The target is ATP phosphoribosyltransferase from Saccharomycetales.

Target sequence: MFESVSDLLDLEFGKCKLQVQVPEHGEIDSPEQLVGKKIVSSFTRLSQDFFKELELKAGVLQGATKIKYVGGSVEASCALGVGDAIVDLVESGETMKAAGLKAISTVLETSAHLISSKTPRFPDLVDMFHQRFEGIMAAQRYVLCNYNAPRLIVPQVLQITPGRRSATISALEKQAGDPAEWVAVSAMVEKKRIGNVMDELKRAGASDILVFDISNCRV

Starting minibinder: MSEIEKLVLAFIGDDPDFTVEYRKGPDYEVARIVYDGDVFVLLYTALSDEALQEISDLLVRPRL

Modelled complex:
């Protein structure tokens, strides 16, 4: 990374893969088969580093793989006989398929980042923006899970939904004729786990399990 | 509208104390957030050596 900047946060969107691509119906199915061949890319440093690792593993002299720079549309390079493979960005794969190519290896994955100067004129504002972006990132990763549970099972359900620091427990007004004490529980849960968490809570005896999106937060 | 533009609007909205300068190229996108004529943060994606150099240069320039 550059010496004059601080990388504050991975924003986890705008994800792309930089992939080694070959003709879909050709004989090449692995990046090891490309050692010593011709590679076309606008990402020459990343391509060189990737193939140097493969050359080392193969016991081949470093630099045997030829990396050619092409600025712009590289997808035609294999059809024109300029290269045996390309290294280029893939999002959906539609452009790759339209060009008659397939991906055989991933050089790296990237995403959007927040950065600042290492010597900012307004460091408190940089910290404010950093905290606000962290809050939005956390709001995208988590949901707020609310449910009711008998007091007797609280230790069990708190293991299922421990929250970030802890779960919130609130008293419920006792209903006439009900022998059990019930509480309301509120905890943040990762979005990717929420389906399994709701099922576990139900099996443990929780009721009225609700999930709320978080629009923004400070964590 | 791009994801970067959506995110910047969500944070800054119509606050007159900030200006945002957008630049987009074939293999990068950047939003440069400016306060009092000075750059203090960037949001970016960049995937080539040229794009990374351009983004680094934006941190040292007084304007886009």
């Amino acid at each position: 990374m550059f010496e004059s900047v601080s990388d504050l946060l991975d924003l986890e969107f705008g994800k792309c893969k930089l992939q080694v691509q070959v003709p879909e119906h050709g004989e090449i199915d692995s990046p090891e088969q490309l050692v010593g061949k011709k590679i076309v890319s606008s990402f020459t440093r990343l391509s060189q580093d990737f193939f140097k690792e493969l050359e080392l593993k193969a016991g081949v002299l470093q630099g045997a793989t030829k990396i050619k720079y092409v600025g712009g549309s590289v997808e035609a390079s294999c059809a024109l006989g300029v290269g045996d493979a390309i290294v280029d960005l893939v999002e959906s794969g539609e452009t790759m398929k339209a060009a008659g190519l397939k991906a055989i290896s991933t050089v790296l994955e990237t995403s959007a980042h927040l950065i600042s100067s290492k010597t900012p004129r307004f460091p408190d504002l940089v910290d404010m923006f950093h905290q606000r972006f962290e809050g939005i990132m956390a709001a995208q990763r988590y949901v707020l899970c609310n449910y009711n549970a008998p007091r007797l099972i609280v230790p069990q359900v708190l293991q299922i939904t421990p929250g970030r620091r802890s779960a919130t427990i609130s008293a419920l007004e006792k209903q006439a004729g009900d022998p059990a004490e019930w509480v309301a529980v509120s905890a943040m849960v990762e979005k990717k786990r929420i389906g399994n968490v709701m099922d576990e809570l139900k099996r443990a005896g929780a009721s009225d399990i609700l999930v709320f999106d978080i629009s923004n937060c400070r964590v | 509208m791009s994801e970067i533009e959506k995110l910047v609007l969500a944070f800054i909205g119509d606050d007159p104390d900030f200006t945002v300068e957008y630049r987009k190229g074939p293999d990068y996108e950047v939003a440069r957030i400016v306060y009092d004529g000075d750059v203090f943060v960037l949001l970016y994606t960049a995937l080539s050596d040229e794009a990374l150099q351009e983004i680094s240069d934006l941190l040292v320039r007084p304007r886009l």

All structures and binding effects here come from computation rather than experiment.

The first design makes the binder substitutions L42W and L47Y, which are predicted to be tolerated. On strand 3, W42 still touches target I115 but loses the backbone hydrogen bond to it. Loop residue 47 leaves target F43, L89 and T110 for F2. The rearrangement brings no net gain, so the starting binder remains the parent sequence.

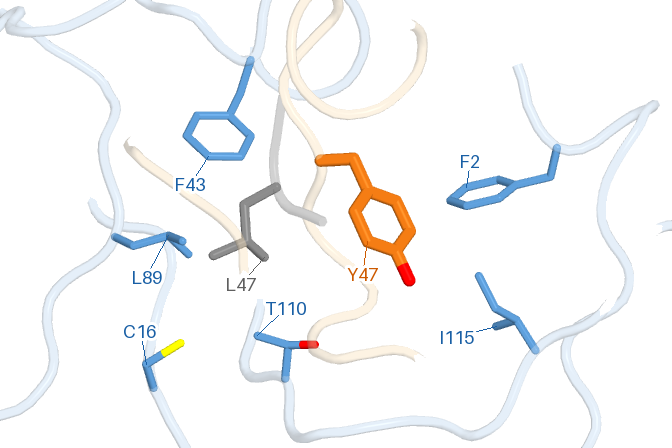
L47Y near target F2, F43, L89 and T110, with the old side chain gray, the new one orange and target residues blue. The close-ups each come from a single predicted structure, whose polar contacts are dashed; the text counts only contacts that most of the models share.

With E3D and Y35W, the binder is predicted to bind more weakly, and both are dropped. In the parent sequence, E3 on helix 1 rests against target F13, and Y35 on strand 2 against target L125. The variant cannot be placed reliably on the target, so it is unclear whether the shorter acid or the bulkier ring is responsible.

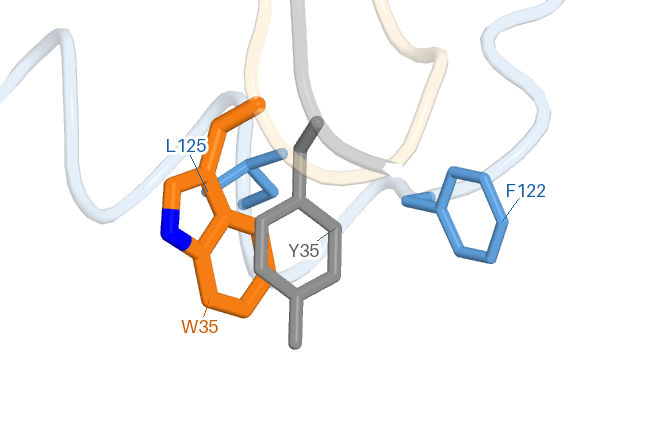
Y35W beside target F122 and L125.

D38E and F40V, both on strand 3, are predicted to stabilize the complex. The longer E38 adds a salt bridge to target R121 and a contact with F122, while V40 meets the same target L125, V126 and F129 as the phenylalanine did. The binder also shifts, taking its E3 from target F13 to E91. Better reach at 38 or less bulk at 40 could explain the gain, and both enter the parent sequence.

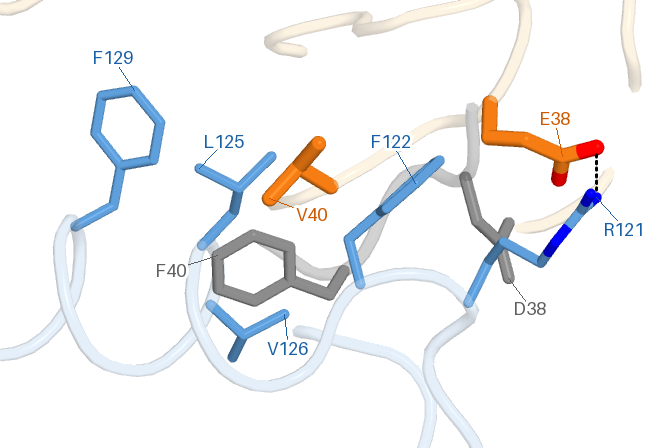
D38E and F40V with target R121, F122, L125, V126 and F129.

Combining Y28F with V41E is predicted to be severely damaging, and neither is kept. Binder Y28 only grazes target F43, whereas V41 sits among target L114, V126 and F129. No dependable structure emerges for the variant, but the cost of burying a carboxylate in that hydrophobic patch is the likelier cause.

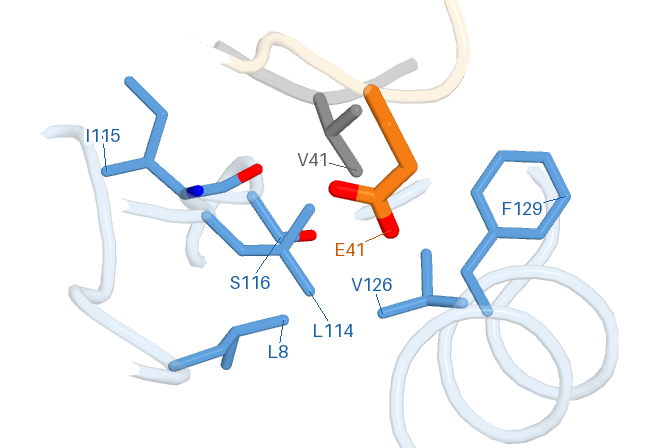
V41E among target L114, V126 and F129.

The helix 1 pair E3Y and F11A is predicted to be advantageous. Y3 removes a negative charge from beside target E91, touches A112 and hydrogen bonds to Q140. A11 gives up target I136 but keeps F133 and the backbone hydrogen bond to R132, while binder A10 picks up I136. Relief of charge repulsion plausibly helps, though neither substitution is tested alone. This design becomes the parent sequence.

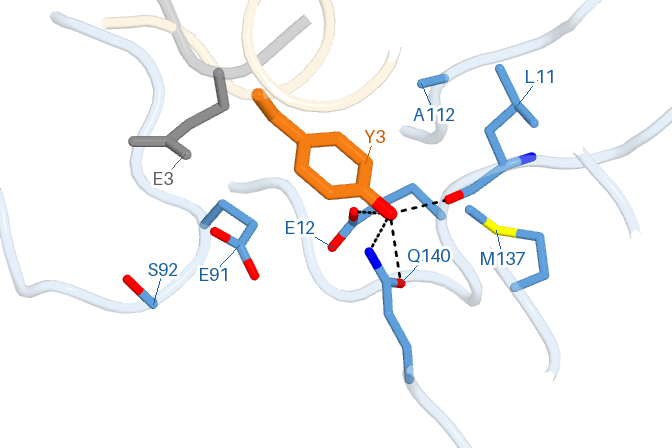
E3Y near target E91, A112 and Q140.

M1N with V40Y is predicted to destabilize the complex, so the parent sequence stands. Binder residue 1 loses only a marginal contact with target T95. Y40 retains target L125, V126 and F129 and even hydrogen bonds to the backbone of F122, but binder Y3 and L7 lose contacts. An aromatic ring at 40 may seat the binder less well than valine does.

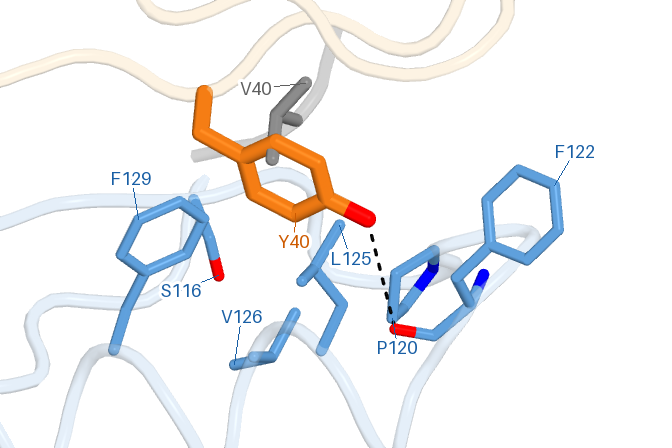
V40Y with target F122, L125, V126 and F129.

A design carrying Y3H and I33W is predicted to bind more weakly and is set aside. H3 trades the hydrogen bond to target Q140 for one to the backbone of G14. On strand 2, W33 meets target F129 and F133 as isoleucine did, yet binder A11 loses its hold on target F129 and R132. The large indole may be crowding helix 1.

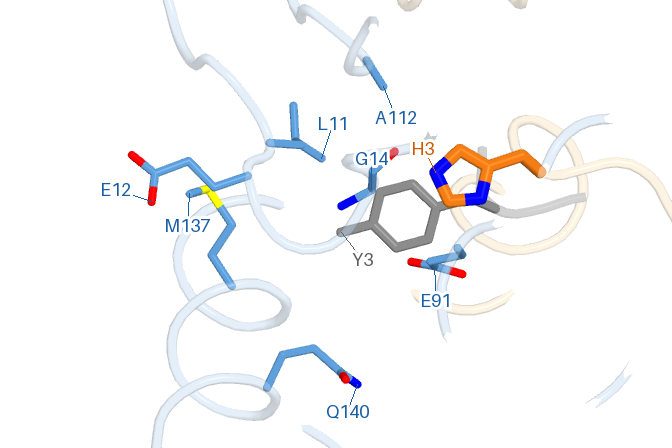
Y3H near target G14, E91, A112 and Q140.

L42M and L47I are predicted to be tolerated, without a gain that would carry them forward. M42 preserves both packing and backbone pairing with target I115. I47 keeps target F43, L46 and L108, exchanging L18 and T110 for L89. Both swaps conserve hydrophobic character, which probably explains the small effect.

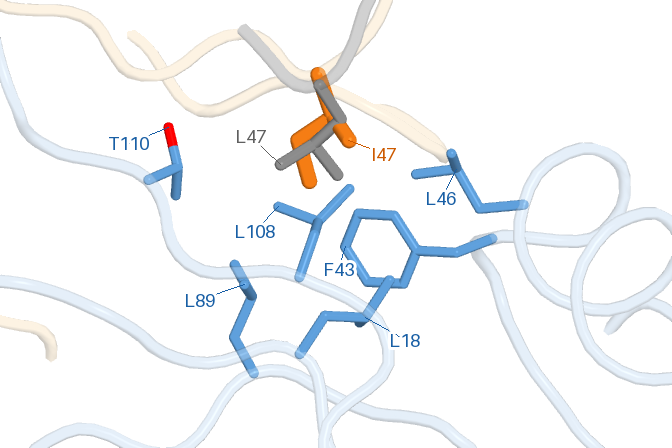
L47I among target L18, F43, L46, L89, L108 and T110.

Predicted binding is about unchanged by L7A plus L42R, and the parent sequence is retained. On helix 1, A7 touches target F133 in place of L11 and M137. R42 maintains the backbone hydrogen bond and packing with target I115. Since strand pairing uses main-chain atoms, position 42 may have considerable freedom in its side chain.

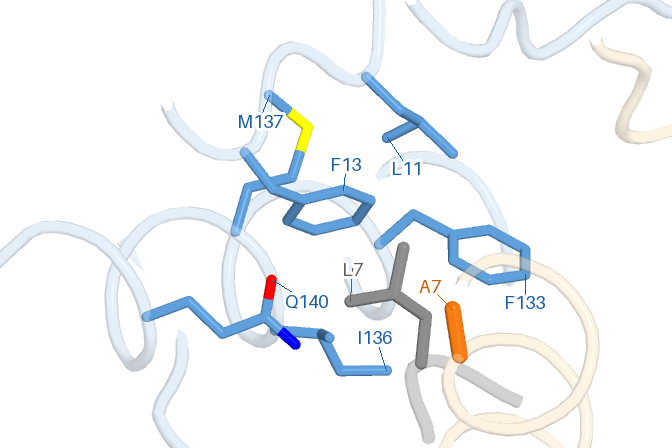
L7A near target L11, F133 and M137.

Y3H, now paired with T45S, is predicted to be neutral, and neither is adopted. H3 lies against target F13 instead of E91, A112 and Q140, and residue 45 on strand 3 moves from target L89 and T110 to A112. That histidine is acceptable here points toward I33W as the source of the earlier loss, without proving it.

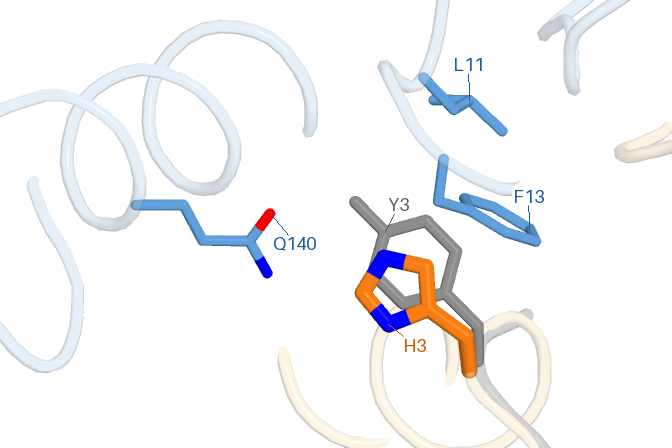
Y3H with target L11, F13 and Q140, the old binder superimposed on the new pose.

Introducing E38G and S56V is predicted to be tolerated, leaving the parent sequence as it is. G38 loses most contact with target R121 and F122, but nearby binder D36 forms a salt bridge and a hydrogen bond with R121. On helix 2, V56 adds target V5 to its contact with F2. Either gain could offset the missing glutamate.

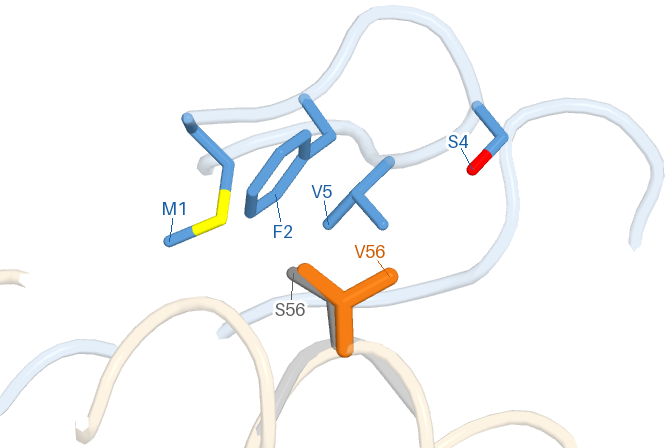
S56V beside target F2 and V5.

Y35I and S48Q are predicted to neither stabilize nor destabilize the complex, and are not retained. I35 covers target F122 and L125 as tyrosine did, suggesting that an aliphatic side chain can do this job. Loop residue 48 exchanges a glancing contact with target R45 for packing against L46.

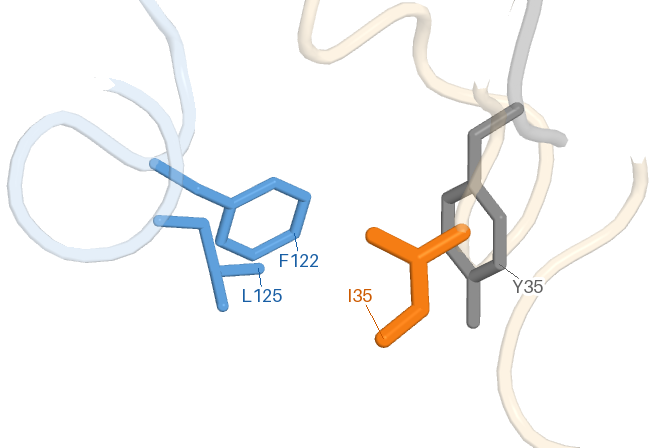
Y35I against target F122 and L125.

With A11R and I33V, the binder is predicted to bind more tightly. R11 keeps the alanine's contacts and adds packing against target R132 and I136, probably through its long aliphatic stem. The smaller V33 stays on target F129 but releases F133, and binder E38 regains its salt bridge to target R121. The two substitutions may be sharing out the space around target F133, and they join the parent sequence together.

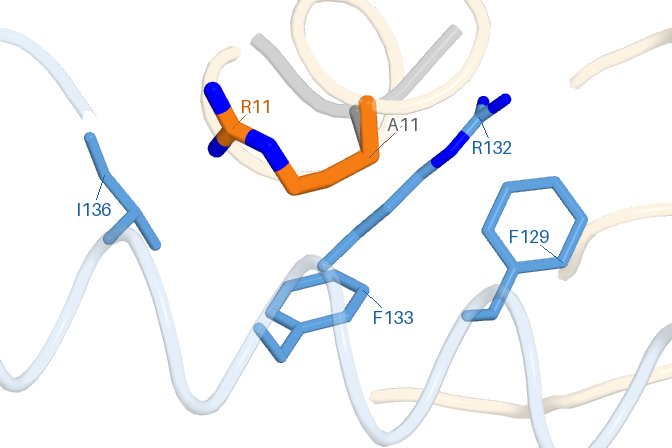
A11R with target F129, R132, F133 and I136.

E38L together with Y44E is predicted to destabilize the complex greatly and is discarded. In the parent sequence, E38 pairs with target R121, while Y44 lies over target H113 and I115 and makes a backbone hydrogen bond to H113. The variant has no trustworthy bound structure, but losing a salt bridge and placing a charge on the paired strand could both contribute.

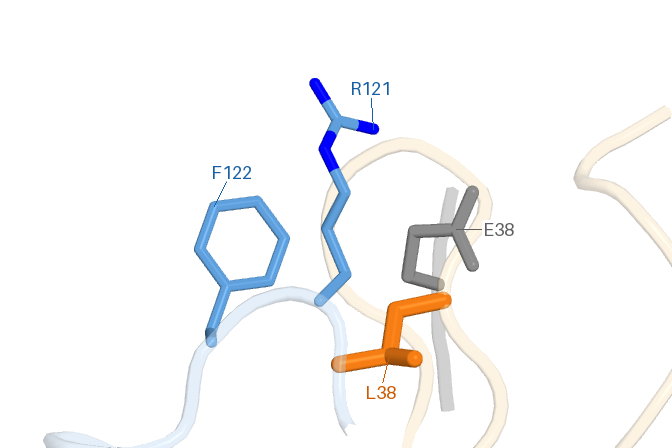
E38L near target R121 and F122, the variant superimposed on the parent's pose.

The design with R11K and E38L is predicted to bind far more weakly, so it too is dropped. Its placement is too uncertain to show whether K11 reproduces arginine's packing on target F129, R132, F133 and I136. E38L is common to both of these large losses, making it the main suspect. Because glycine was tolerated at 38 in an earlier background, the problem may be a hydrophobic side chain beside target R121 as much as the lost charge.

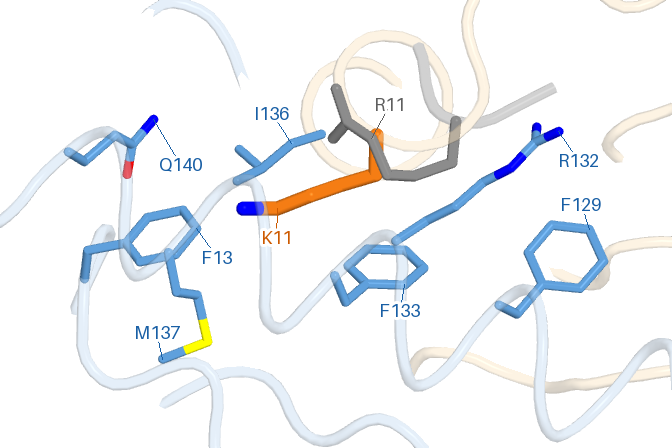
R11K near target F129, R132, F133 and I136.

R11A with L47I is predicted to be damaging, and the parent sequence stays. A11 keeps target F133 and the backbone hydrogen bond to R132 but loses the rest of arginine's packing. I47 no longer reaches target L18 or T110. L47I was tolerated earlier, so the cost may come from thinning both patches in this background.

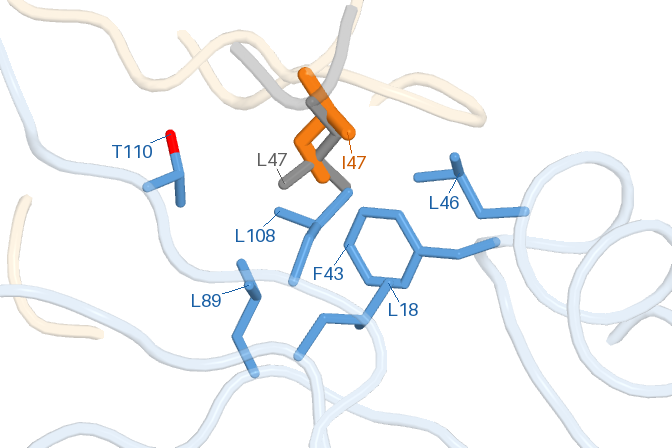
L47I with target L18, F43, L46, L108 and T110.

When R11A is paired with Y44L, the result is predicted to be tolerated, though neither is carried forward. Here A11 holds both target F129 and F133, and binder Y3 recovers its hydrogen bond to target Q140. L44 loses packing on target H113 but preserves the backbone hydrogen bond and the I115 contact. Arginine at 11 therefore appears dispensable in some combinations.

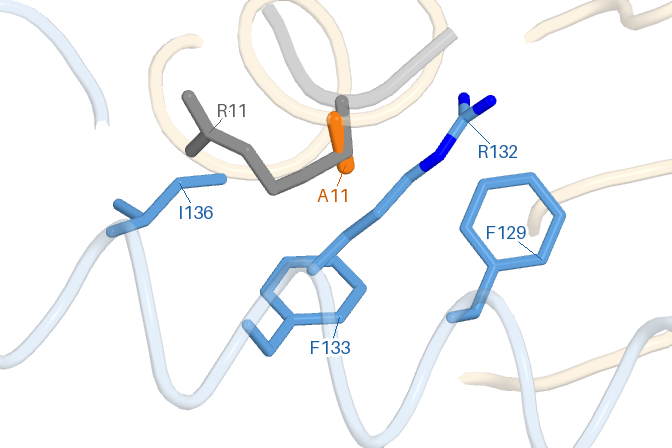
R11A beside target F129, R132, F133 and I136.

L43R and Y44L are predicted to be severely damaging and are rejected. Binder L43 normally nestles among target L11, A112, H113, L114 and F133, next to the strand pairing made by binder Y44. The variant yields no reliable complex. Since Y44L was tolerated in the previous design, arginine in this largely hydrophobic pocket is the probable cause.

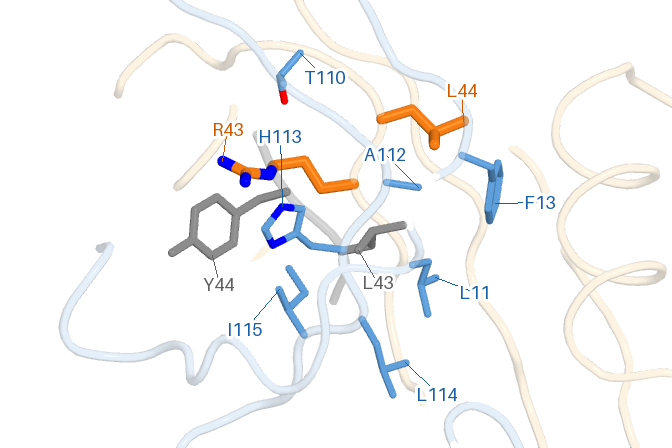
L43R and Y44L with target L11, A112, H113, L114 and I115.

The best design overall is the one produced by A11R and I33V. Relative to the start it carries E3Y, F11R, I33V, D38E and F40V, and it is predicted to bind far more tightly, with a confidently modelled interface.

Final sequence: MSYIEKLVLARIGDDPDFTVEYRKGPDYEVARVVYDGEVVVLLYTALSDEALQEISDLLVRPRL

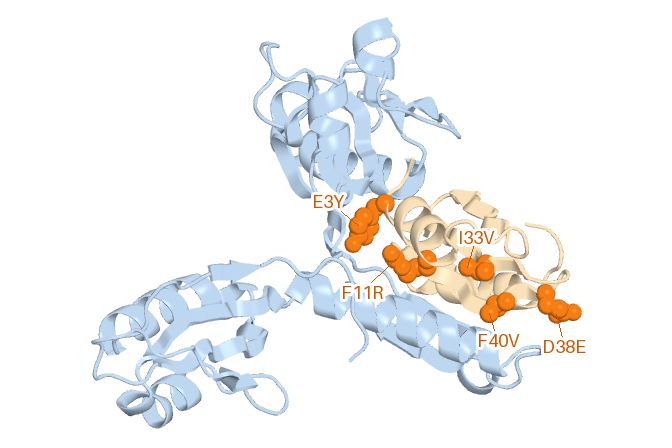
The whole final complex, with the target pale blue, the binder pale orange and side chains that differ from the start as orange spheres.

For this target, the predictions favor a binder built around strand 3, whose residues 42 and 44 pair through their backbones with target I115 and H113. Position 42 accepts varied side chains, and 44 takes tyrosine or leucine. Binder V41 and L43 supply hydrophobic packing around target L114, while L47 covers the patch around target F43. Compact valines at binder positions 33 and 40 suit the surface around target F129.

At the edges, the favored binder has glutamate at 38 to reach target R121, an uncharged tyrosine at 3 beside target E91, and arginine at 11 along the target helix from F129 to I136, although alanine can serve there. The predictions argue most strongly against charge at 41 or 43 and leucine at 38, and more tentatively against glutamate at 44 and large aromatics at 33 or 40. Every substitution came with a partner, so these preferences for individual positions remain inferences.